Side-chain swaps in a minibinder for 4-oxalocrotonate tautomerase

The target was 4-oxalocrotonate tautomerase: MPLARISVSHDTTDAALRAISDTVYEAMISVANVPLNDKFQILSRHAKGELIYPENGFLGVTYSDNIVFIQITWNAGRTAEIKKAFYRAVVDGIHTRSGLRKEDIIINLVEVQRENWSFGNGEMAFPPT

The starting minibinder was: MVIRADSPEEFERLAAERRRRAREAGLPEPVEAKNEKGQPVIVFVLPSEETGEPGLVSLRLRD

Predicted complex (target, then binder):
């Protein structure tokens, strides 16, 4: 059960933001085996200077002010190979649909246990059996 | 979109067809991986049959 936090610059077009949102969801379905309708996303636009990155790059990658941060909290258990495929699918889909540079797309996965979710009413969504 | 093939032969046929479609549309080469059971998963960017707009499609074997 994933939650995605997607941070983009304020001047990101609505079309580009929709491409990012759609691609992240589609990659969760197609690569990460997320059930249909499990879509939880926070989309945030940030003023100039509020998306901060190393000016001289990091690990051989140089960024621009069009940088996008995608943080996904999801249940542990997926393999490193599936995670690699997920990163590539998201980046290729966003680039193809929006033209955003692949270098500007940052993905962080935060793995959690199933009991760490409550989807309302103060109830544990996935209790131990 | 997830496509589950019923056999290895069907998997290969569906994969070949989709590789051709992606190339003809100028879309990226598919992403290939293996799941926890060592089974292949291929993820394509393909034109939607409904809209023609690119979208993600995965192909895997049915369990």
């Amino acid at each position: 059960m994933p939650l995605a936090r997607i941070s983009v610059s304020h001047d990101t077009t609505d079309a580009a933001l929709r491409a990012i949102s759609d691609t992240v969801y589609e990659a969760m379905i197609s690569v990460a085996n997320v059930p249909l309708n499990d879509k939880f996303q926070i989309l945030s636009r940030h003023a100039k200077g509020e998306l901060i990155y190393p000016e001289n790059g990091f690990l051989g990658v140089t960024y621009s002010d069009n940088i996008v941060f995608i943080q996904i909290t999801w249940n542990a258990g997926r393999t490193a190979e599936i995670k690699k495929a997920f990163y590539r699918a998201v980046v290729d889909g966003i680039h193809t649909r929006s033209g955003l540079r692949k270098e500007d797309i940052i993905i962080n996965l935060v793995e959690v246990q199933r009991e760490n979710w409550s989807f309302g009413n103060g109830e544990m969504a996935f209790p131990p059996t | 979109m997830v496509i589950r093939a019923d056999s290895p032969e069907e998997f290969e046929r569906l994969a070949a067809e989709r590789r051709r479609r992606a190339r003809e549309a100028g879309l990226p080469e598919p992403v290939e991986a293996k799941n926890e059971k060592g089974q292949p998963v291929i993820v394509f960017v393909l034109p939607s049959e409904e809209t023609g707009e690119p979208g993600l499609v995965s192909l895997r074997l049915r369990d």

All structures and effects on binding were computed, and none was tested by experiment.

The first candidate, E36Q, was predicted to perform on par with the starting design, which remained the reference (the best design so far). In a binder loop, Glu36 had only grazed the target's Gly77, Arg78 and Thr79. Glutamine's amide can donate a hydrogen bond, and it made one to the Gly77 backbone. Elsewhere, binder Leu56 gained contact with target Thr23, while binder Lys34 lost its backbone hydrogen bond to target Glu81.

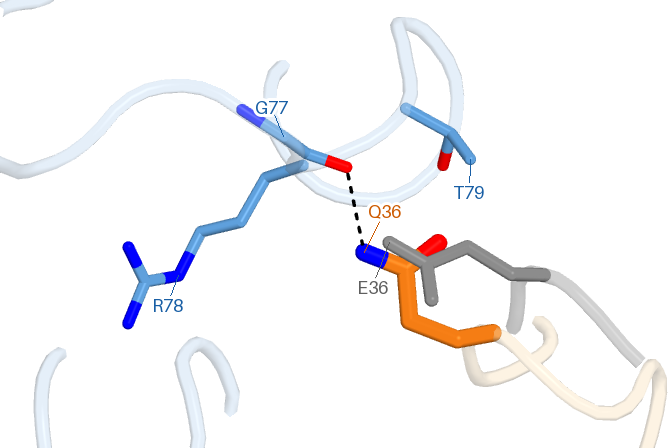
E36Q beside target Gly77, Arg78 and Thr79, with the old side chain gray, the new one orange and target residues blue. Only one of the repeated predictions is pictured each time, with dashes for its possible hydrogen bonds; the discussion ignores those that don't recur across predictions.

Carrying V43K, the binder was expected to bind worse than the reference. Val43, on the binder's third strand, had rested against the target's Val31, whereas the lysine candidate could not be placed reliably. A long, charged side chain probably suited this nonpolar contact poorly.

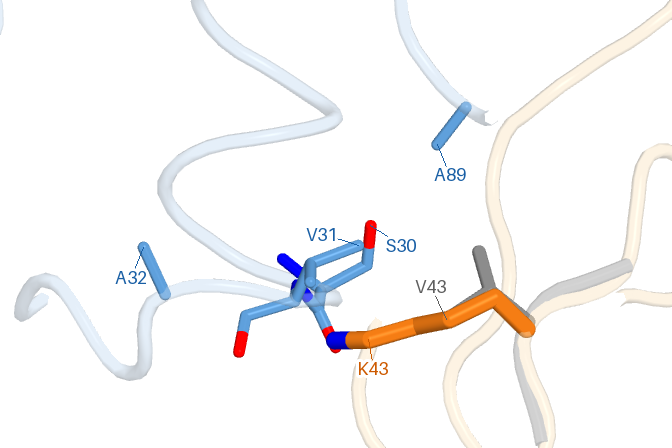
V43K laid onto the earlier design's pose, near target Ser30, Val31, Ala32 and Ala89.

With V2A, modeled binding held steady, and the swap was not kept. Val2, on the first strand, had leaned on target Ile29, which the shorter alanine hardly reached. Binder Arg4 gained a hydrogen bond to target Asn33, perhaps compensating, although binder Lys34 lost its packing against target Glu81.

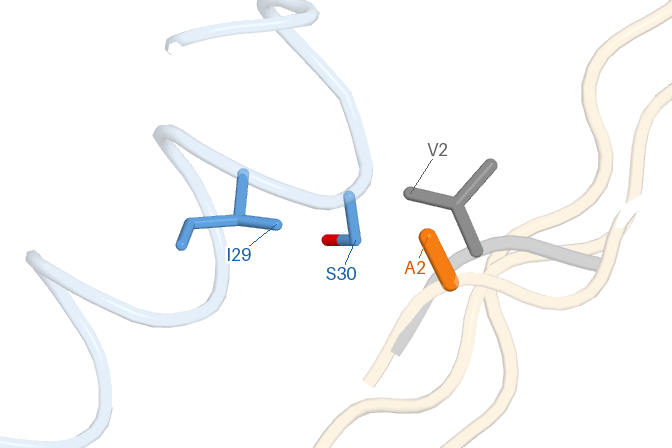
V2A beside target Ile29 and Ser30.

The L56Y candidate's predicted affinity sank below the reference's. Leu56, on the fourth strand, had made a backbone hydrogen bond to target Glu26 and nestled against Glu26, Ala27 and Ala89, all in helices. With tyrosine, the binder's placement was uncertain, possibly because the ring was too bulky for that space.

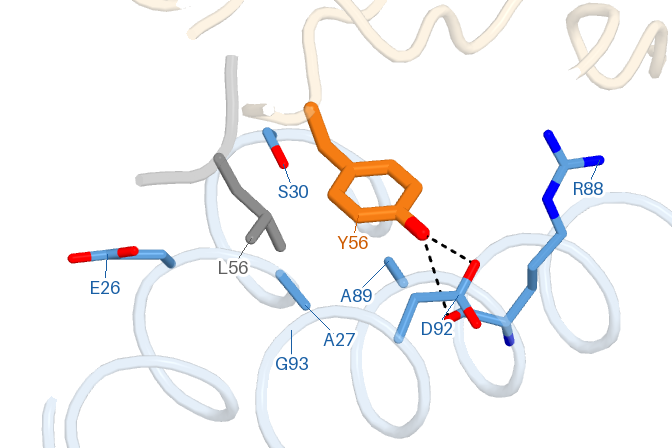
L56Y among target Glu26, Ala27, Ser30 and Ala89.

Against the target, P54I was predicted to perform far better, and it became the reference. Pro54, on the fourth strand, had lain against target Thr96. Isoleucine kept the backbone hydrogen bond to target Arg97 and shifted its packing onto that residue, while binder Lys34 stopped packing against target Glu81. Isoleucine favors strands and may also have fitted the nonpolar stem of the arginine.

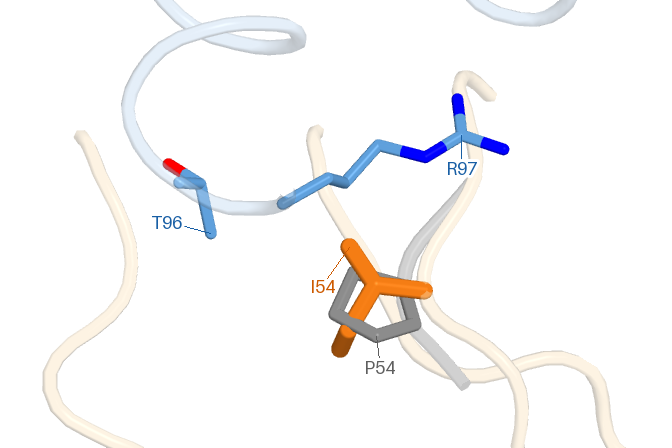
P54I beside target Thr96 and Arg97.

Carrying E36Q, this new design was expected to bind much as before, so Glu36 stayed. Glutamine again turned a glancing loop contact into a hydrogen bond to the backbone of target Gly77. Such a bond may gain little when it replaces one to water.

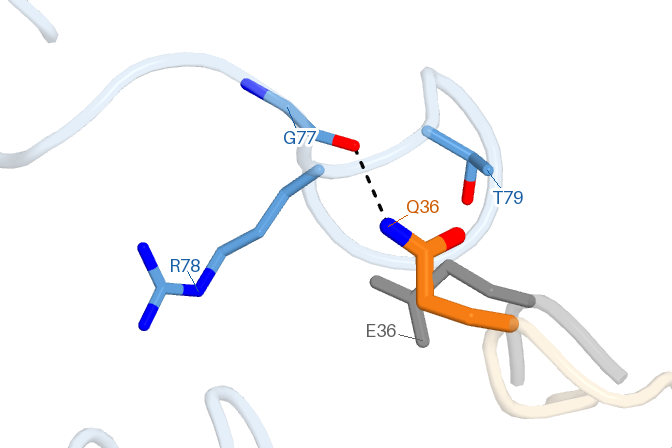
E36Q near target Gly77, Arg78 and Thr79.

When V31F was tried, modeled binding dropped. The binder's Val31, on the second strand, had sat against Ala85 and Arg88 of a target helix. Phenylalanine reached Ala89 as well, but binder Val43 lost contact with target Ser30. The large ring may have disturbed the neighboring strand's fit.

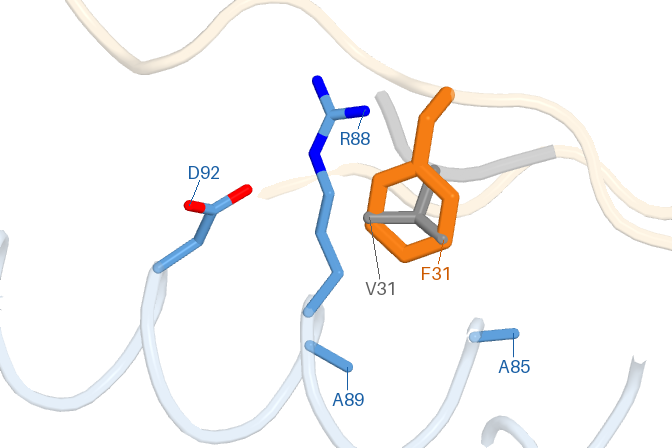
V31F beside target Ala85, Arg88, Ala89 and Asp92.

The I54F candidate's computed affinity fell below the reference's. Phenylalanine retained isoleucine's packing and backbone hydrogen bond with target Arg97 and added Thr96. Binder Val31 also reached target Ala89, but binder Lys34 lost its backbone hydrogen bond to target Glu81, suggesting that accommodating the ring shifted the binder.

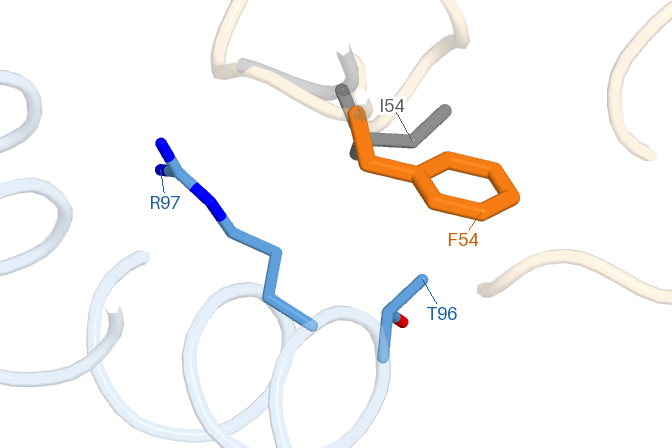
I54F beside target Thr96 and Arg97.

P28Y was predicted to perform far worse than the reference. Pro28, in a binder loop, had rested on target Asp92, and no trustworthy arrangement of the complex emerged with tyrosine. Proline restricts the backbone, so the swap may have unsettled the loop as well as crowding the contact.

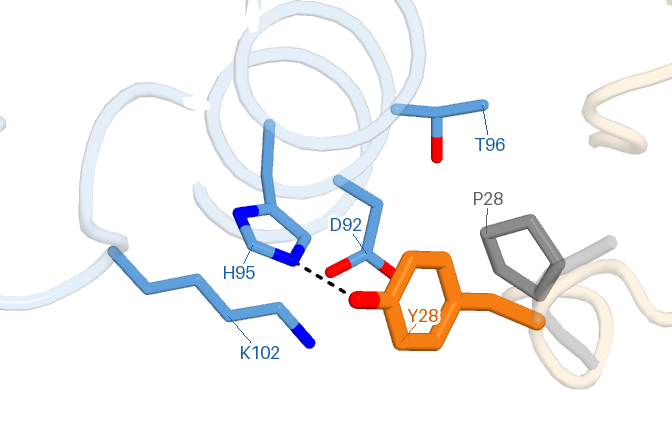
P28Y near target Asp92, His95, Thr96 and Lys102.

Carrying V31I, the binder was expected to bind better, and the swap joined P54I in the reference. Isoleucine kept valine's contacts with target Ala85 and Arg88 and added Ala89. Binder Ala33 now met target Glu81, while binder Val43 left target Ser30. Phenylalanine had reached the same helix residues and also cost the Ser30 contact, so the difference probably lay in shape, with one extra carbon fitting where a ring did not.

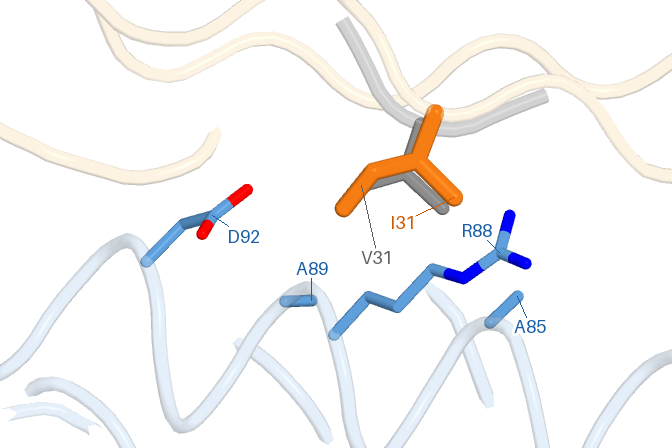
V31I beside target Ala85, Arg88, Ala89 and Asp92.

With K34R, modeled binding held steady, and lysine stayed. Both residues made the same backbone hydrogen bond from the second strand to target Glu81. The swap also preserved the positive charge, which plausibly left little to change.

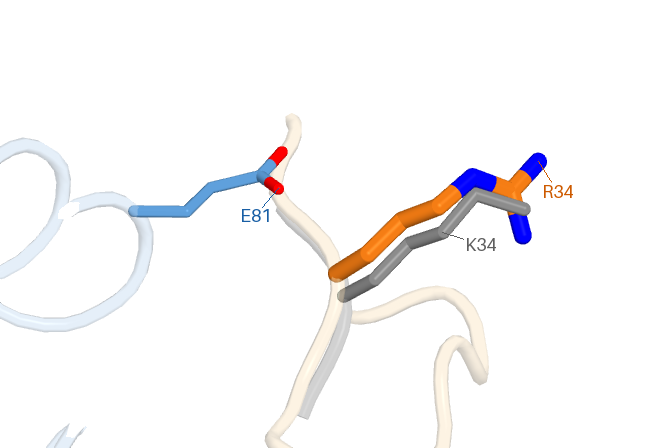
K34R beside target Glu81.

The E36Q candidate's predicted affinity stayed level with this reference too, and it was set aside. Here Glu36 already touched target Thr79 and hydrogen-bonded to its backbone. Glutamine bonded to the backbones of both Gly77 and Thr79, but the packing against Thr79 disappeared, as did that between binder Ala33 and target Glu81.

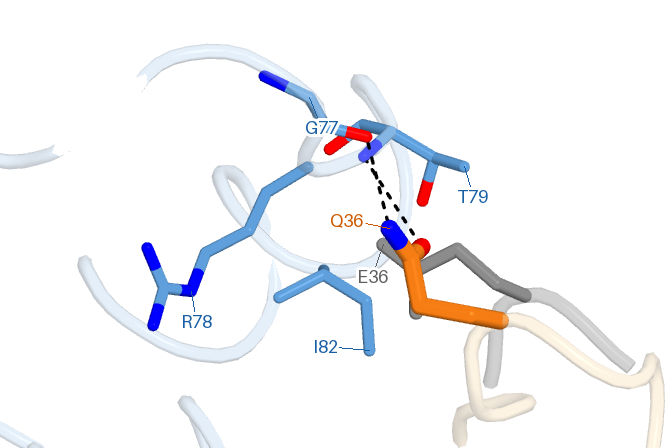
E36Q among target Gly77, Arg78, Thr79 and Ile82.

Against the target, A33F was predicted to perform better, and it was carried forward. Ala33, on the second strand, had touched only target Glu81, whereas the ring spread across target Val31, Glu81, Ile82 and Ala85. Binder Glu36 gained target Ile82, and binder Val43 moved from target Val31 to Ser30. Covering this largely nonpolar patch apparently outweighed two other losses: binder Val2's contact with target Ile29, and binder Ser58's hydrogen bond to the Ser30 backbone.

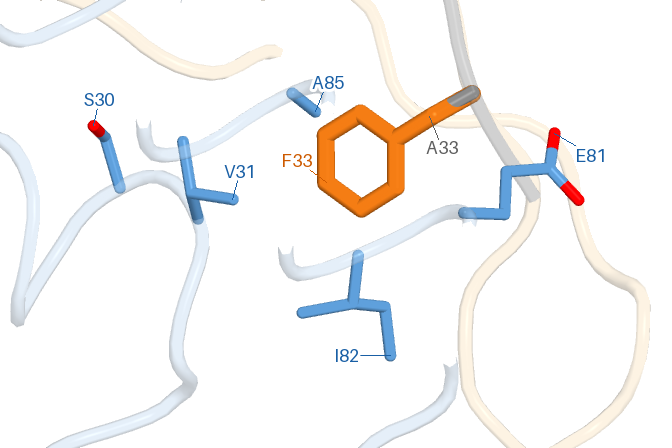
A33F among target Val31, Glu81, Ile82 and Ala85.

Carrying I54A, the binder was expected to bind worse than the reference. The backbone hydrogen bond to target Arg97 survived, but the packing against that residue vanished. This suggested that isoleucine contributed through its side chain, beyond simply replacing proline.

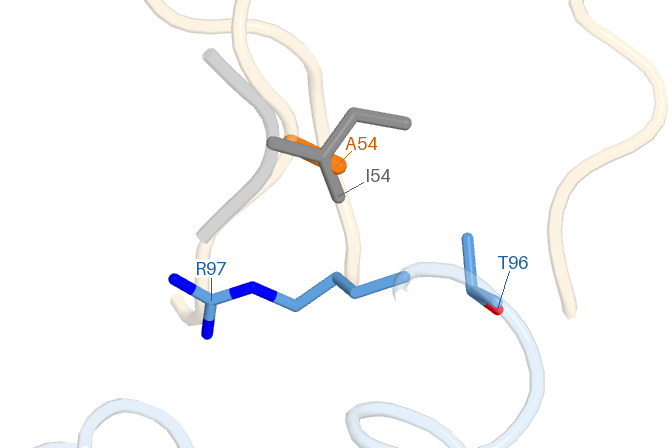
I54A beside target Thr96 and Arg97.

K34R was tried again, now next to Phe33, and computed binding stayed about the same. Lysine and arginine each lay against target Glu81 and made the backbone hydrogen bond to it. The reference kept Lys34.

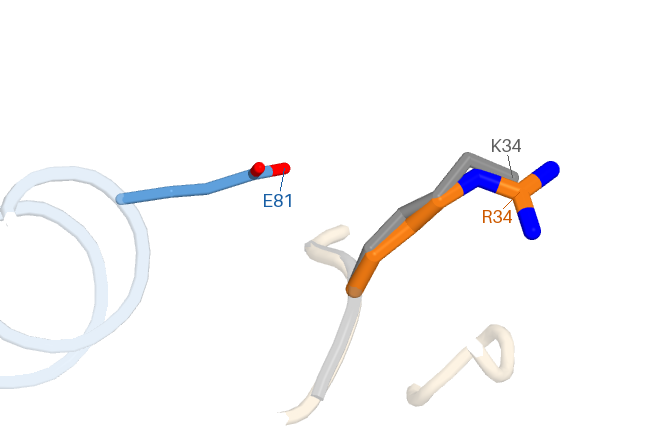
K34R near target Glu81.

The R60T candidate's predicted affinity stayed level, leaving the reference unchanged. Arg60, on the fourth strand, had hydrogen-bonded to the backbone of target Ser30, while the shorter threonine made no lasting contact. That bond seemed to be worth little, perhaps because holding a flexible arginine still has its own cost.

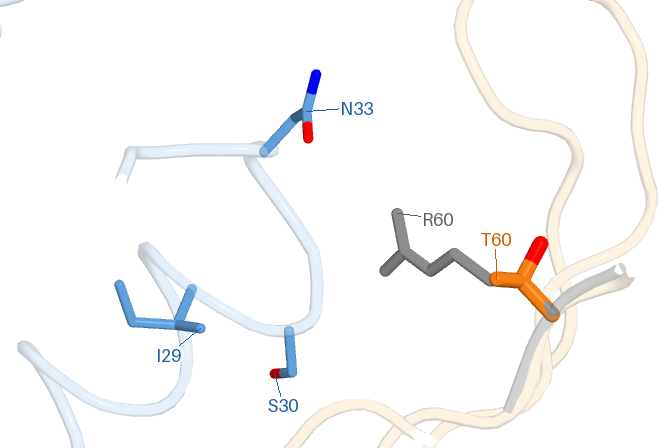
R60T near target Ile29, Ser30 and Asn33.

F33I was predicted to perform worse than the reference. Isoleucine held on to target Val31 but gave up Glu81, Ile82 and Ala85. Binder Val43 regained target Val31, and binder Glu36 lost target Ile82. Nonpolar character alone appeared insufficient here without the breadth of the ring.

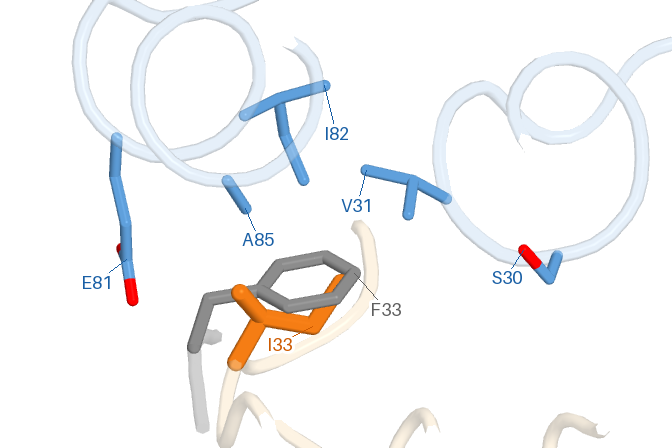
F33I among target Val31, Glu81, Ile82 and Ala85.

Carrying L56Y, the binder was expected to bind far worse than the current reference. Tyrosine touched target Thr23, Glu26, Ser30 and Ala89 and hydrogen-bonded to the backbones of Ala89 and Gly93, while binder Ser58 regained its bond to Ser30. However, leucine's backbone hydrogen bond to Glu26 and its contact with Ala27 were gone, and binder Val45 left target Thr96. The new polar contacts probably could not repay the loss of a snug fit.

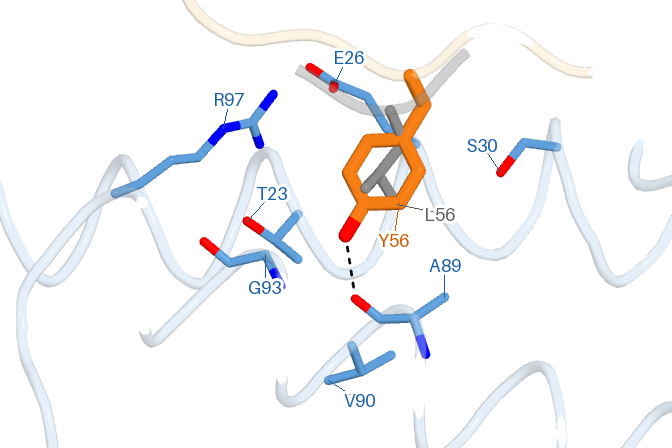
L56Y among target Thr23, Glu26, Ser30, Ala89 and Gly93.

With E36F, modeled binding held steady, and the swap was not adopted. Glu36 had rested against target Ile82, whereas phenylalanine only brushed Asn33, Gly77 and Ile82. As with glutamine, the result suggested that this loop side chain mattered little.

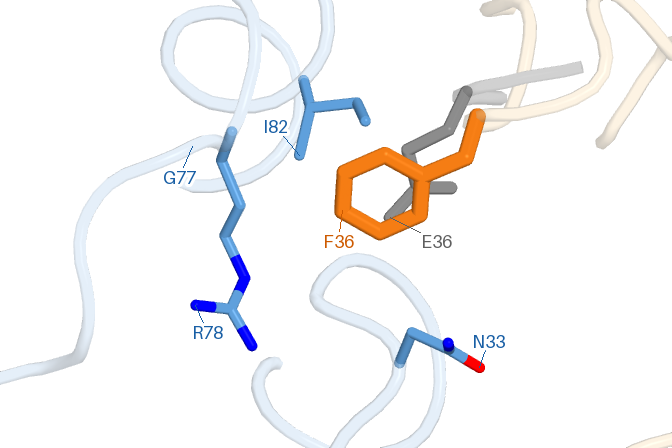
E36F near target Asn33, Gly77, Arg78 and Ile82.

The best design overall carried V31I/A33F/P54I and was predicted to bind far better than the start, with a confidently modeled interface. Its sequence was: MVIRADSPEEFERLAAERRRRAREAGLPEPIEFKNEKGQPVIVFVLPSEETGEIGLVSLRLRD

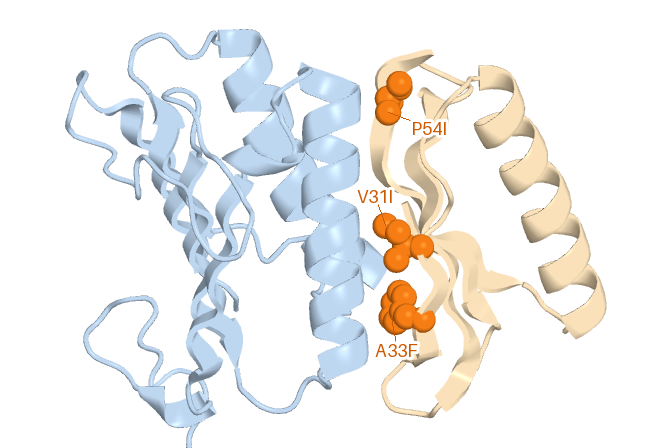
The whole final complex, with the target pale blue, the binder pale orange and the V31I/A33F/P54I side chains as orange spheres.

The predictions favored nonpolar side chains on the binder's strands, each sized to its patch of the target's helices. Isoleucine at position 54, against target Arg97, gave the largest gain and outperformed proline, alanine and phenylalanine. Isoleucine also suited position 31, against target Ala85, Arg88 and Ala89, while position 33 did best with a phenylalanine spanning target Val31, Glu81, Ile82 and Ala85.

They also favored keeping the binder's Leu56 against target Glu26, Ala27 and Ala89, its Pro28 against target Asp92, and its small, uncharged Val43 near target Ser30 and Val31. Binder positions 2, 34, 36 and 60 tolerated the swaps tried, and added hydrogen bonds did not by themselves signal better predicted binding. The changes to avoid were aromatic rings at 28, 31, 54 and 56, lysine at 43, and smaller replacements for Phe33 and Ile54.